# Antibody Fv variants against a PIN-family toxin

Target, a PIN-family toxin from a Prevotellaceae toxin-antitoxin system: MKLFLDTNVLIDFILERPQFYNAAAMIVSYAFEKKVSICVSSLSLVTANFICIERCSMPIDVFRRKIDFLRNFMEVCSVDSSDIYHSYDLEWKDFEDGVQYYSAIRSGADYLVTRNAKDFEKSDIEVVSTDEACALL

Starting antibody Fv: VH: QVQLVQSGAEVKKPGSSVKVSCKASGYVFTNYKISWVRQAPGQGLEWIGGIIPMLDKPNYNAKFQGRVTITVDKSTTTAYMELSSLRSEDTAVYFCARLLYDKNKEGMDVWGQGTTVTVSS VL: DIQMTQSPSSLSASVGDRVTITCKASQSIDNDLAWYQQKPGKAPKFLIYADGSRGSGVPDRFSGSGSGTDFTLTISSLQPEDFATYFCQQSLYDRWTFGQGTKLEIK

Predicted complex (target, then binder):
Amino acid sequence: MKLFLDTNVLIDFILERPQFYNAAAMIVSYAFEKKVSICVSSLSLVTANFICIERCSMPIDVFRRKIDFLRNFMEVCSVDSSDIYHSYDLEWKDFEDGVQYYSAIRSGADYLVTRNAKDFEKSDIEVVSTDEACALL
Amino acid sequence: QVQLVQSGAEVKKPGSSVKVSCKASGYVFTNYKISWVRQAPGQGLEWIGGIIPMLDKPNYNAKFQGRVTITVDKSTTTAYMELSSLRSEDTAVYFCARLLYDKNKEGMDVWGQGTTVTVSS
Amino acid sequence: DIQMTQSPSSLSASVGDRVTITCKASQSIDNDLAWYQQKPGKAPKFLIYADGSRGSGVPDRFSGSGSGTDFTLTISSLQPEDFATYFCQQSLYDRWTFGQGTKLEIK
Repeated sequence: MKLFLDTNVLIDFILERPQFYNAAAMIVSYAFEKKVSICVSSLSLVTANFICIERCSMPIDVFRRKIDFLRNFMEVCSVDSSDIYHSYDLEWKDFEDGVQYYSAIRSGADYLVTRNAKDFEKSDIEVVSTDEACALL
Repeated sequence: QVQLVQSGAEVKKPGSSVKVSCKASGYVFTNYKISWVRQAPGQGLEWIGGIIPMLDKPNYNAKFQGRVTITVDKSTTTAYMELSSLRSEDTAVYFCARLLYDKNKEGMDVWGQGTTVTVSS
Repeated sequence: DIQMTQSPSSLSASVGDRVTITCKASQSIDNDLAWYQQKPGKAPKFLIYADGSRGSGVPDRFSGSGSGTDFTLTISSLQPEDFATYFCQQSLYDRWTFGQGTKLEIK
């Protein structure tokens, strides 16, 4: 089973956000132990770097250590120009959600994991919350 | 260079608890799982549990569930294993070990020297 | 739990002999198996995975093979320092389990 994590789920794990961390950490724990495969888009890493360091003042060495940990078992899916142009053709409210959707499709993930399932309605990939993803483990 | 150093031998009475420490050095502590394994006299190896320090989330062998607590202190790069409600059968050498990641394979490549715990009346 | 059964429980062999130790899992563990060497009074030492990947400083006379449920550790030319007890260990997903050990005695 392969789970694509949206940008917010990745950030919830890195920042250890109290309301969301436990479910994200369970998913990461299962991936660390090879019970599930996880992936994120390359764009999610760029966004996480900006949010965690610039907006949330996380020390850069702390951020880098978390990324060094994750890179041992987390796949990073590329974002192509086709993902960008297809996202412009979508009439979705959030452009970045479209880019993540196409990255998730190309990754071959079984599920897209997000806090905001409404933003991904009419998706060709099954969309679950972090709690729903944990129930599948 | 990579090193795990454990606390000294303990003699305990039945019903009490023991807490063994495992000080890690020479590597990035948060990136490697620490496992605890015991060996009773003349017996084989038994996995107790482990912890992923980055996640601060332990997992336990069901045999020990409810009697064992595994924790880490990231600031001192030290792992702890506490076993409660001790019985004479808990007499063993207790080891901590670091998990090696090599091509997505798991093996305990660095071991502590062992801590002898003796439970007697 | 996945039960790991080693054979033989003990054996004696001469320096230069080829020695084979087996390990059977009660269900498939793919190739997620490791071998350890333990000398009396010492901590175990990691040797080799089932896929043949050796630990640091482990001589190439040690080889590992197998997948699914049946695994072997082979020492191609036994040396005096190979006197020890050998354990297999499965590491697939859940609670890790060890074989009961094989004591290797050098004649």

The modelled site is a largely helical surface where the aromatic residues Phe13, Phe32 and Phe69 lie near a charged stretch, Glu33 to Lys35. Binder residues carry H: or L: for the heavy or light chain, target residues have no prefix, and numbering is sequential along each chain.

All structures and outcomes are computed predictions, and none comes from an assay. Each design is built on and compared with the template, the best sequence so far. The first template is the starting Fv, whose placement on the target is uncertain.

## Design 1

H:Met54 to Val in CDR-H2 is combined with H:Lys105 to Glu in CDR-H3. Neither original residue has assignable contacts. The variant is predicted to be a worse binder than the template and is dropped. Its placement is also uncertain, so the structure offers no explanation.

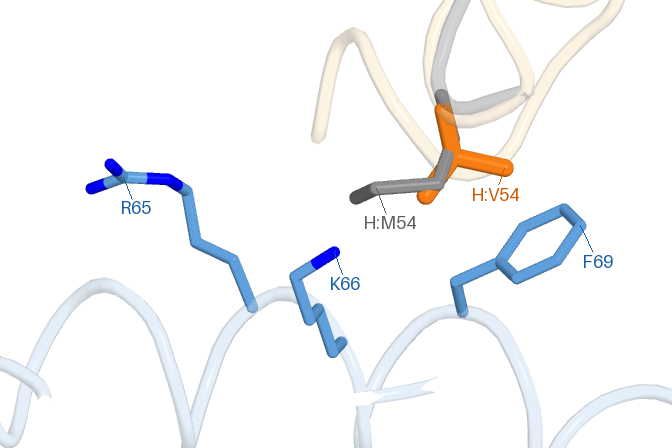
H:Met54 to Val with target Arg65, Lys66 and Phe69, showing the old side chain in gray, the new one in orange and the target residues in blue. These views use one predicted model apiece and draw its polar contacts as dashes; the discussion ignores those that don't recur across predictions.

## Design 2

H:Ile52 to Arg changes a CDR-H2 residue whose partners in the template are undefined. Predicted target engagement is reduced, and isoleucine stays. A long cation replaces a compact hydrophobic group, but without a reliable pose the cause remains open.

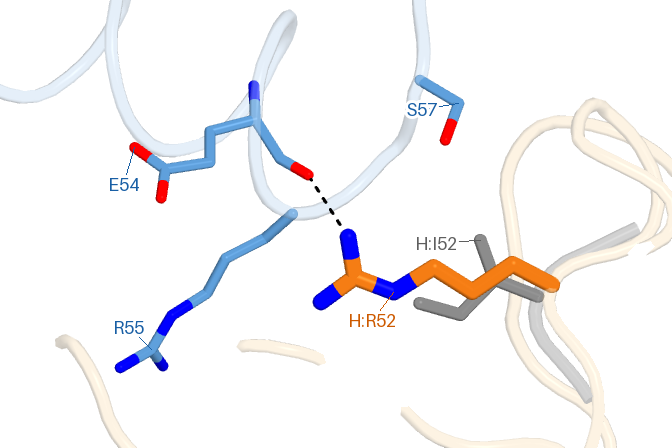
H:Ile52 to Arg with target Glu54, Arg55 and Ser57, the old binder overlaid on the new pose.

## Design 3

H:Lys57 to Ile alters another CDR-H2 residue with no dependable contacts. The variant's predicted affinity increases greatly, and it becomes the template. The complex is now well defined, with H:Ile57 resting against Ala25 and Ser29. These small residues, one helical turn apart, probably offer a shallow surface that suits a branched hydrocarbon better than a flexible, charged lysine.

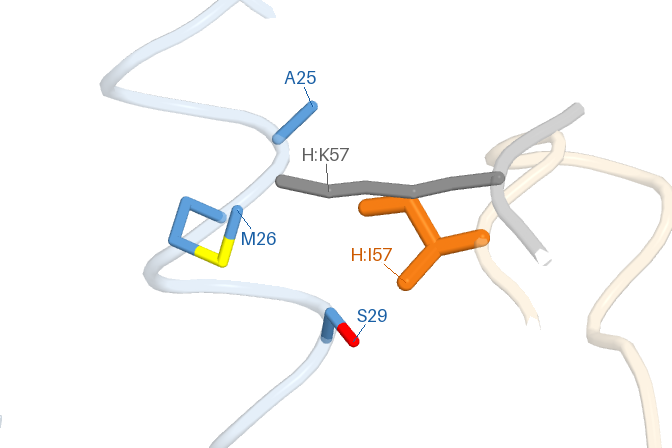
H:Lys57 to Ile with target Ala25, Met26 and Ser29.

## Design 4

L:Ser91 to Asp replaces a CDR-L3 residue that grazes Lys34. Carrying this mutation, the Fv is predicted to bind far worse than the template, so serine stays. The aspartate also only brushes Lys34 and forms no salt bridge. The contacts do not explain the loss, though an uncompensated charge in a confined space could be costly.

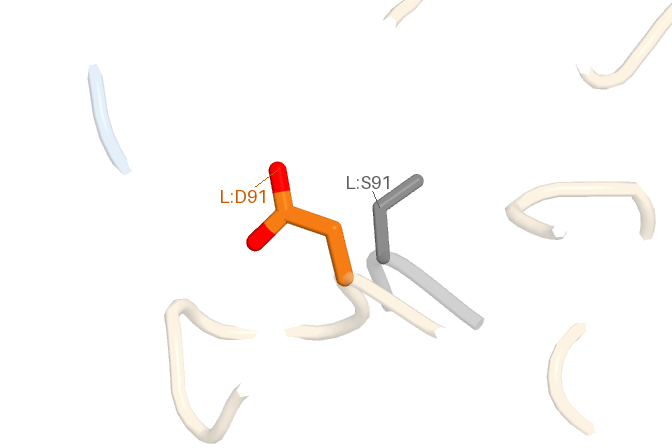
L:Ser91 to Asp, with no target residue close enough to draw.

## Design 5

L:Asp51 to Ala in CDR-L2 accompanies L:Arg95 to Pro in CDR-L3. Neither original residue touches the target consistently. Together the mutations make for a better predicted binder, and both enter the template. The new residues also lack steady target contacts, but H:Tyr101 gains a hydrogen bond to the Phe32 backbone. An indirect effect on loop shape is plausible, and neither mutation can be credited alone.

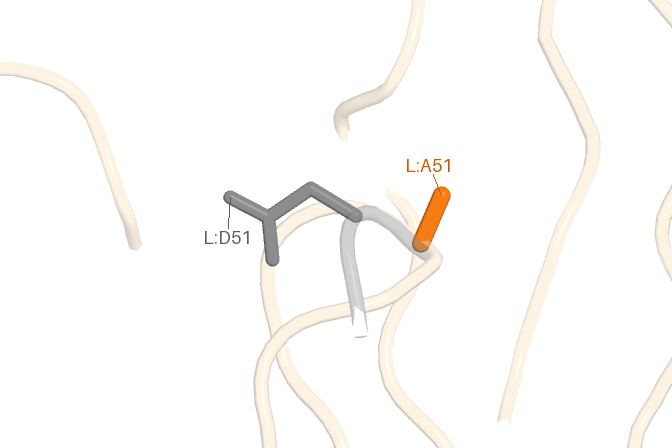
L:Asp51 to Ala, the old binder overlaid on the new pose, with no target residue near enough to draw.

## Design 6

H:Asn104 to Asp changes a CDR-H3 residue in marginal contact with Lys34 and Asn72. The variant is predicted to be about as good a binder as the template, which is retained. The aspartate makes no persistent contact, suggesting that this side chain contributes little here.

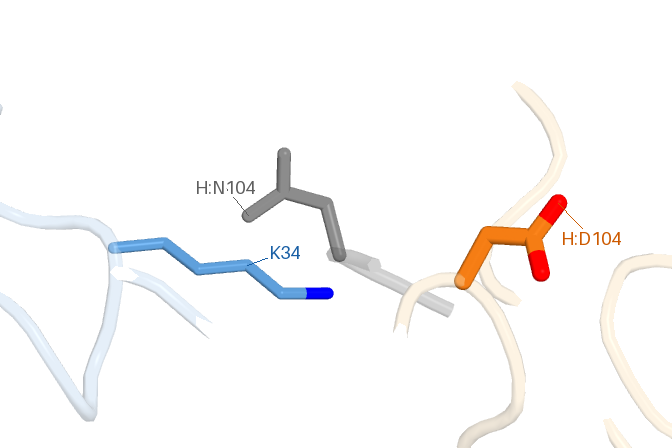
H:Asn104 to Asp with target Lys34.

## Design 7

H:Lys33 to Phe replaces a CDR-H1 residue that lies against Phe32 and forms a salt bridge with Glu33. Modelled target engagement is reduced, and lysine is kept. Phenylalanine still meets Phe32, and the H:Met54 backbone gains a hydrogen bond to Tyr21, but the salt bridge disappears. Lysine probably fits because its hydrocarbon stem serves the ring while its charged tip serves the acid.

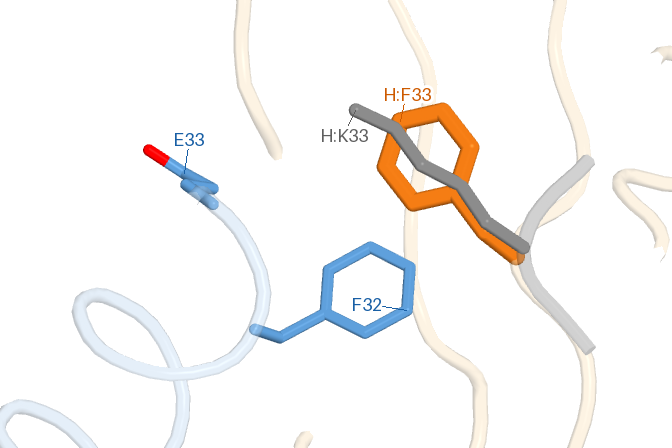
H:Lys33 to Phe with target Phe32 and Glu33.

## Design 8

H:Glu106 to Arg reverses the charge of a CDR-H3 residue that lies along Lys34 and forms a salt bridge with it. Computed affinity increases greatly, and the variant becomes the template. Arginine stays against Lys34 despite their like charges and donates a hydrogen bond to the Phe32 backbone. H:Asn104 gains a backbone-to-backbone hydrogen bond with Asn72, while L:Asp32 and L:Leu92 close in on Lys34. This broader fit appears to outweigh the lost charge pair.

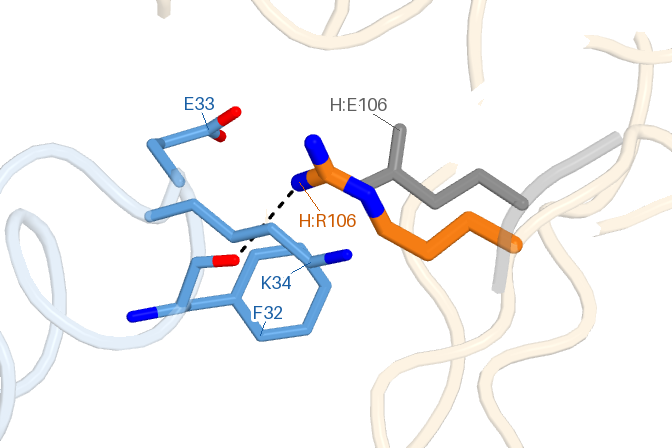
H:Glu106 to Arg with target Phe32, Glu33 and Lys34.

## Design 9

H:Arg106 to Asp is paired with L:Leu92 to Thr in CDR-L3. Both original residues contact Lys34, and the arginine also bonds to the Phe32 backbone. Carrying these mutations, the Fv is expected to bind worse than the template, and neither is kept. Both positions lose steady target contact, H:Leu99 leaves Phe32, and the backbones of H:Tyr101 and H:Asn104 release Asn72. The shorter side chains probably cannot span the gap, though their effects are not separated.

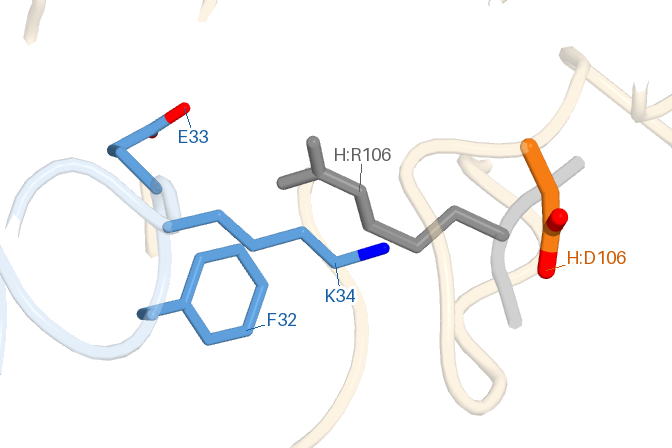
H:Arg106 to Asp with target Phe32, Glu33 and Lys34.

## Design 10

H:Asn59 to Phe changes a CDR-H2 residue that just reaches Glu33. The mutation makes for a worse predicted binder and is dropped. The ring settles against Ser29 and Glu33, so contact increases without benefit. Covering these polar groups with a bulky side chain may cost more in lost hydration than it returns.

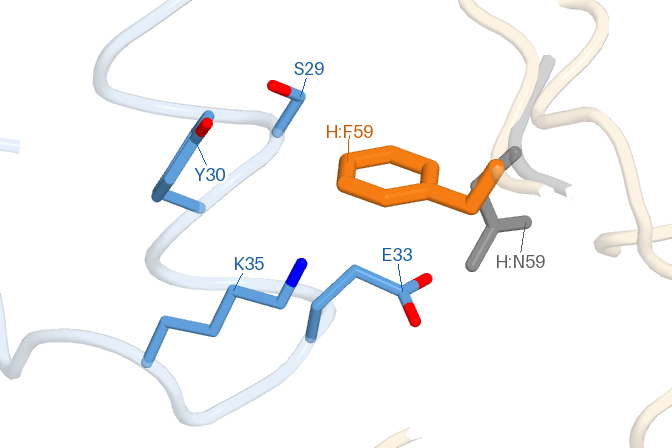
H:Asn59 to Phe with target Ser29, Tyr30, Glu33 and Lys35.

## Design 11

H:Leu55 to Met and H:Asn59 to Lys both lie in CDR-H2. The leucine nestles among Phe13, Val28, Ser29 and Phe69, while the asparagine skims Glu33. The variant is predicted to be a worse binder than the template, which stands. Methionine keeps the leucine's partners and adds Ala25, and H:Met54 reaches Phe13. The lysine only brushes Ser29, Tyr30 and Glu33. These contacts do not account for the decline.

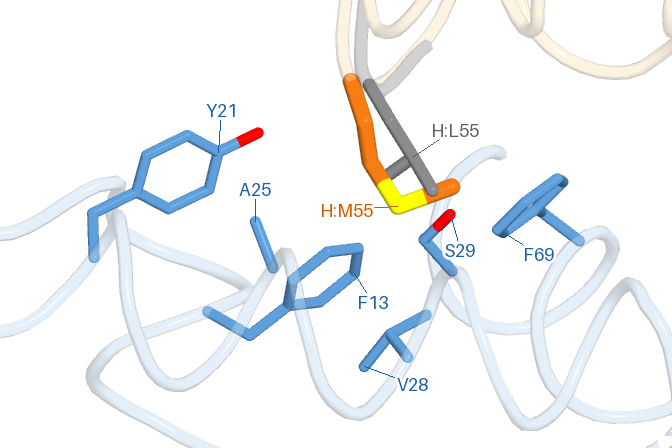
H:Leu55 to Met with target Phe13, Tyr21, Ala25, Val28, Ser29 and Phe69.

## Design 12

H:Arg106 to Trp replaces the side chain that bonds to the Phe32 backbone and flanks Lys34. Predicted target engagement is reduced, so arginine stays. Tryptophan covers Phe32, Glu33 and Lys34 without that hydrogen bond. H:Asn104 gains contact with Lys34 as L:Asp32 loses it, and the CDR-H3 backbone bonds to Asn72 disappear. The large ring may displace the loop.

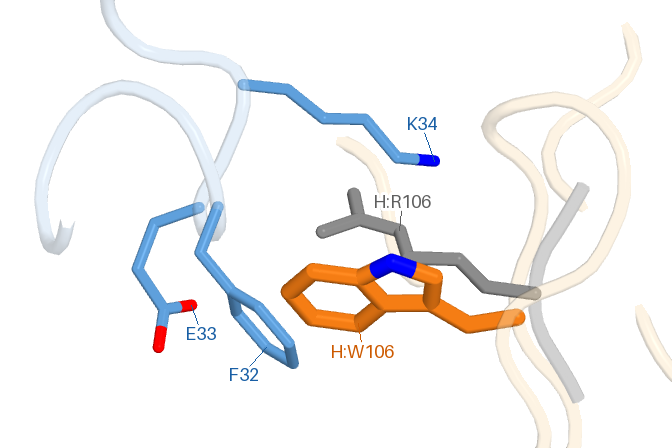
H:Arg106 to Trp with target Phe32, Glu33 and Lys34.

## Design 13

H:Arg106 to Tyr changes the same partner of Phe32 and Lys34. The variant's modelled affinity decreases, and the template is unchanged. Tyrosine contacts both residues and preserves the hydrogen bond to the Phe32 backbone, yet the bonds to Asn72 and the packing of L:Asp32 against Lys34 are again lost. Bonding to Phe32 thus seems insufficient, and arginine's flexibility may let it do so while the loop stays seated.

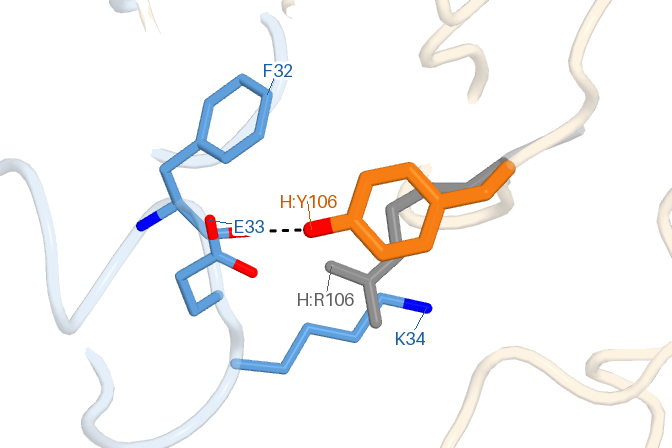
H:Arg106 to Tyr with target Phe32, Glu33 and Lys34.

## Design 14

H:Asn59 to Lys, now alone, replaces the residue in light contact with Glu33. Carrying it, the Fv is predicted to bind worse than the template, and asparagine remains. Lysine grazes Ser29 and Tyr30 without pairing with Glu33, and H:Ile57 loses contact with Ser29. Taken with design 10, this suggests that larger side chains fit poorly here. It could also explain design 11, leaving the effect of H:Leu55 to Met unresolved.

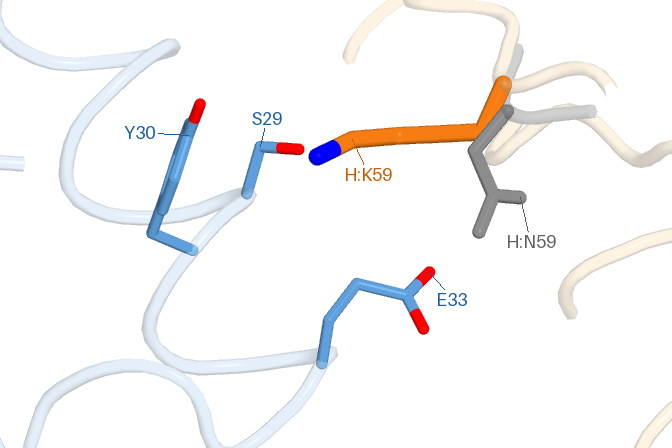
H:Asn59 to Lys with target Ser29, Tyr30 and Glu33.

## Design 15

L:Trp96 to Arg alters a CDR-L3 residue in slight contact with Glu33. The mutation makes for a worse predicted binder and is not kept. Both L:Arg96 and H:Arg106 now form salt bridges with Glu33, and H:Asn104 meets Lys34. However, H:Arg106 releases the Phe32 backbone, and the loop's bonds to Asn72 are lost. The new charge pairs apparently fail to compensate for this rearrangement.

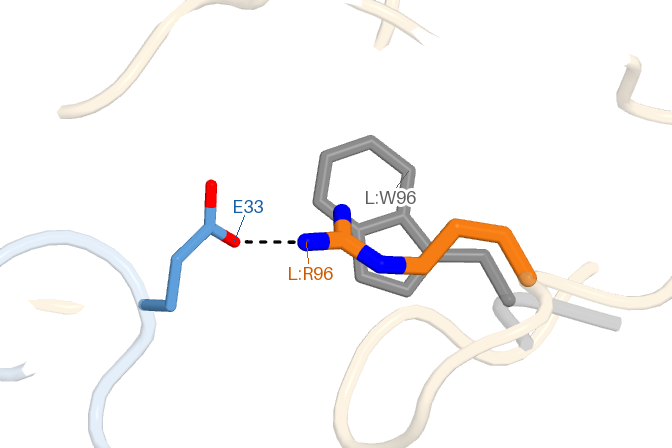
L:Trp96 to Arg with target Glu33.

## Final design and target preferences

Design 8 is the best overall, with a confidently modelled interface and far better predicted binding than the start. It carries H:Lys57 to Ile, H:Glu106 to Arg, L:Asp51 to Ala and L:Arg95 to Pro.

Final sequence: VH: QVQLVQSGAEVKKPGSSVKVSCKASGYVFTNYKISWVRQAPGQGLEWIGGIIPMLDIPNYNAKFQGRVTITVDKSTTTAYMELSSLRSEDTAVYFCARLLYDKNKRGMDVWGQGTTVTVSS VL: DIQMTQSPSSLSASVGDRVTITCKASQSIDNDLAWYQQKPGKAPKFLIYAAGSRGSGVPDRFSGSGSGTDFTLTISSLQPEDFATYFCQQSLYDPWTFGQGTKLEIK

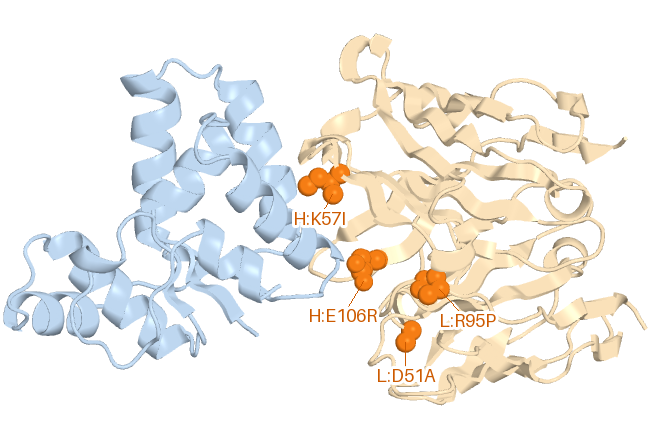
The whole final complex, with the target in pale blue, the binder in pale orange and side chains that differ from the start as orange spheres.

The predictions favor a hydrophobic CDR-H2 against the target helices, notably H:Ile57 on Ala25 and Ser29. In the model, H:Ile52, H:Met54 and H:Leu55 gather around Phe69, while H:Leu99 and H:Tyr101 cover Phe32. At the charged edge, the predictions favor lysine at H:33 to pair with Glu33, and a long, flexible hydrogen-bond donor, arginine, at H:106. That arginine is accompanied by backbone bonds from H:Tyr101 and H:Asn104 to Asn72, and by L:Asp32 and L:Leu92 lying against Lys34. L:Ala51 and L:Pro95 are favored as a pair, probably indirectly.

The predictions disfavor aromatic or acidic residues at H:106, phenylalanine or lysine at H:59, aspartate at L:91 and arginine at L:96. Extra packing or a new salt bridge brings no predicted gain in the designs where CDR-H3 loses its backbone bonds to Asn72.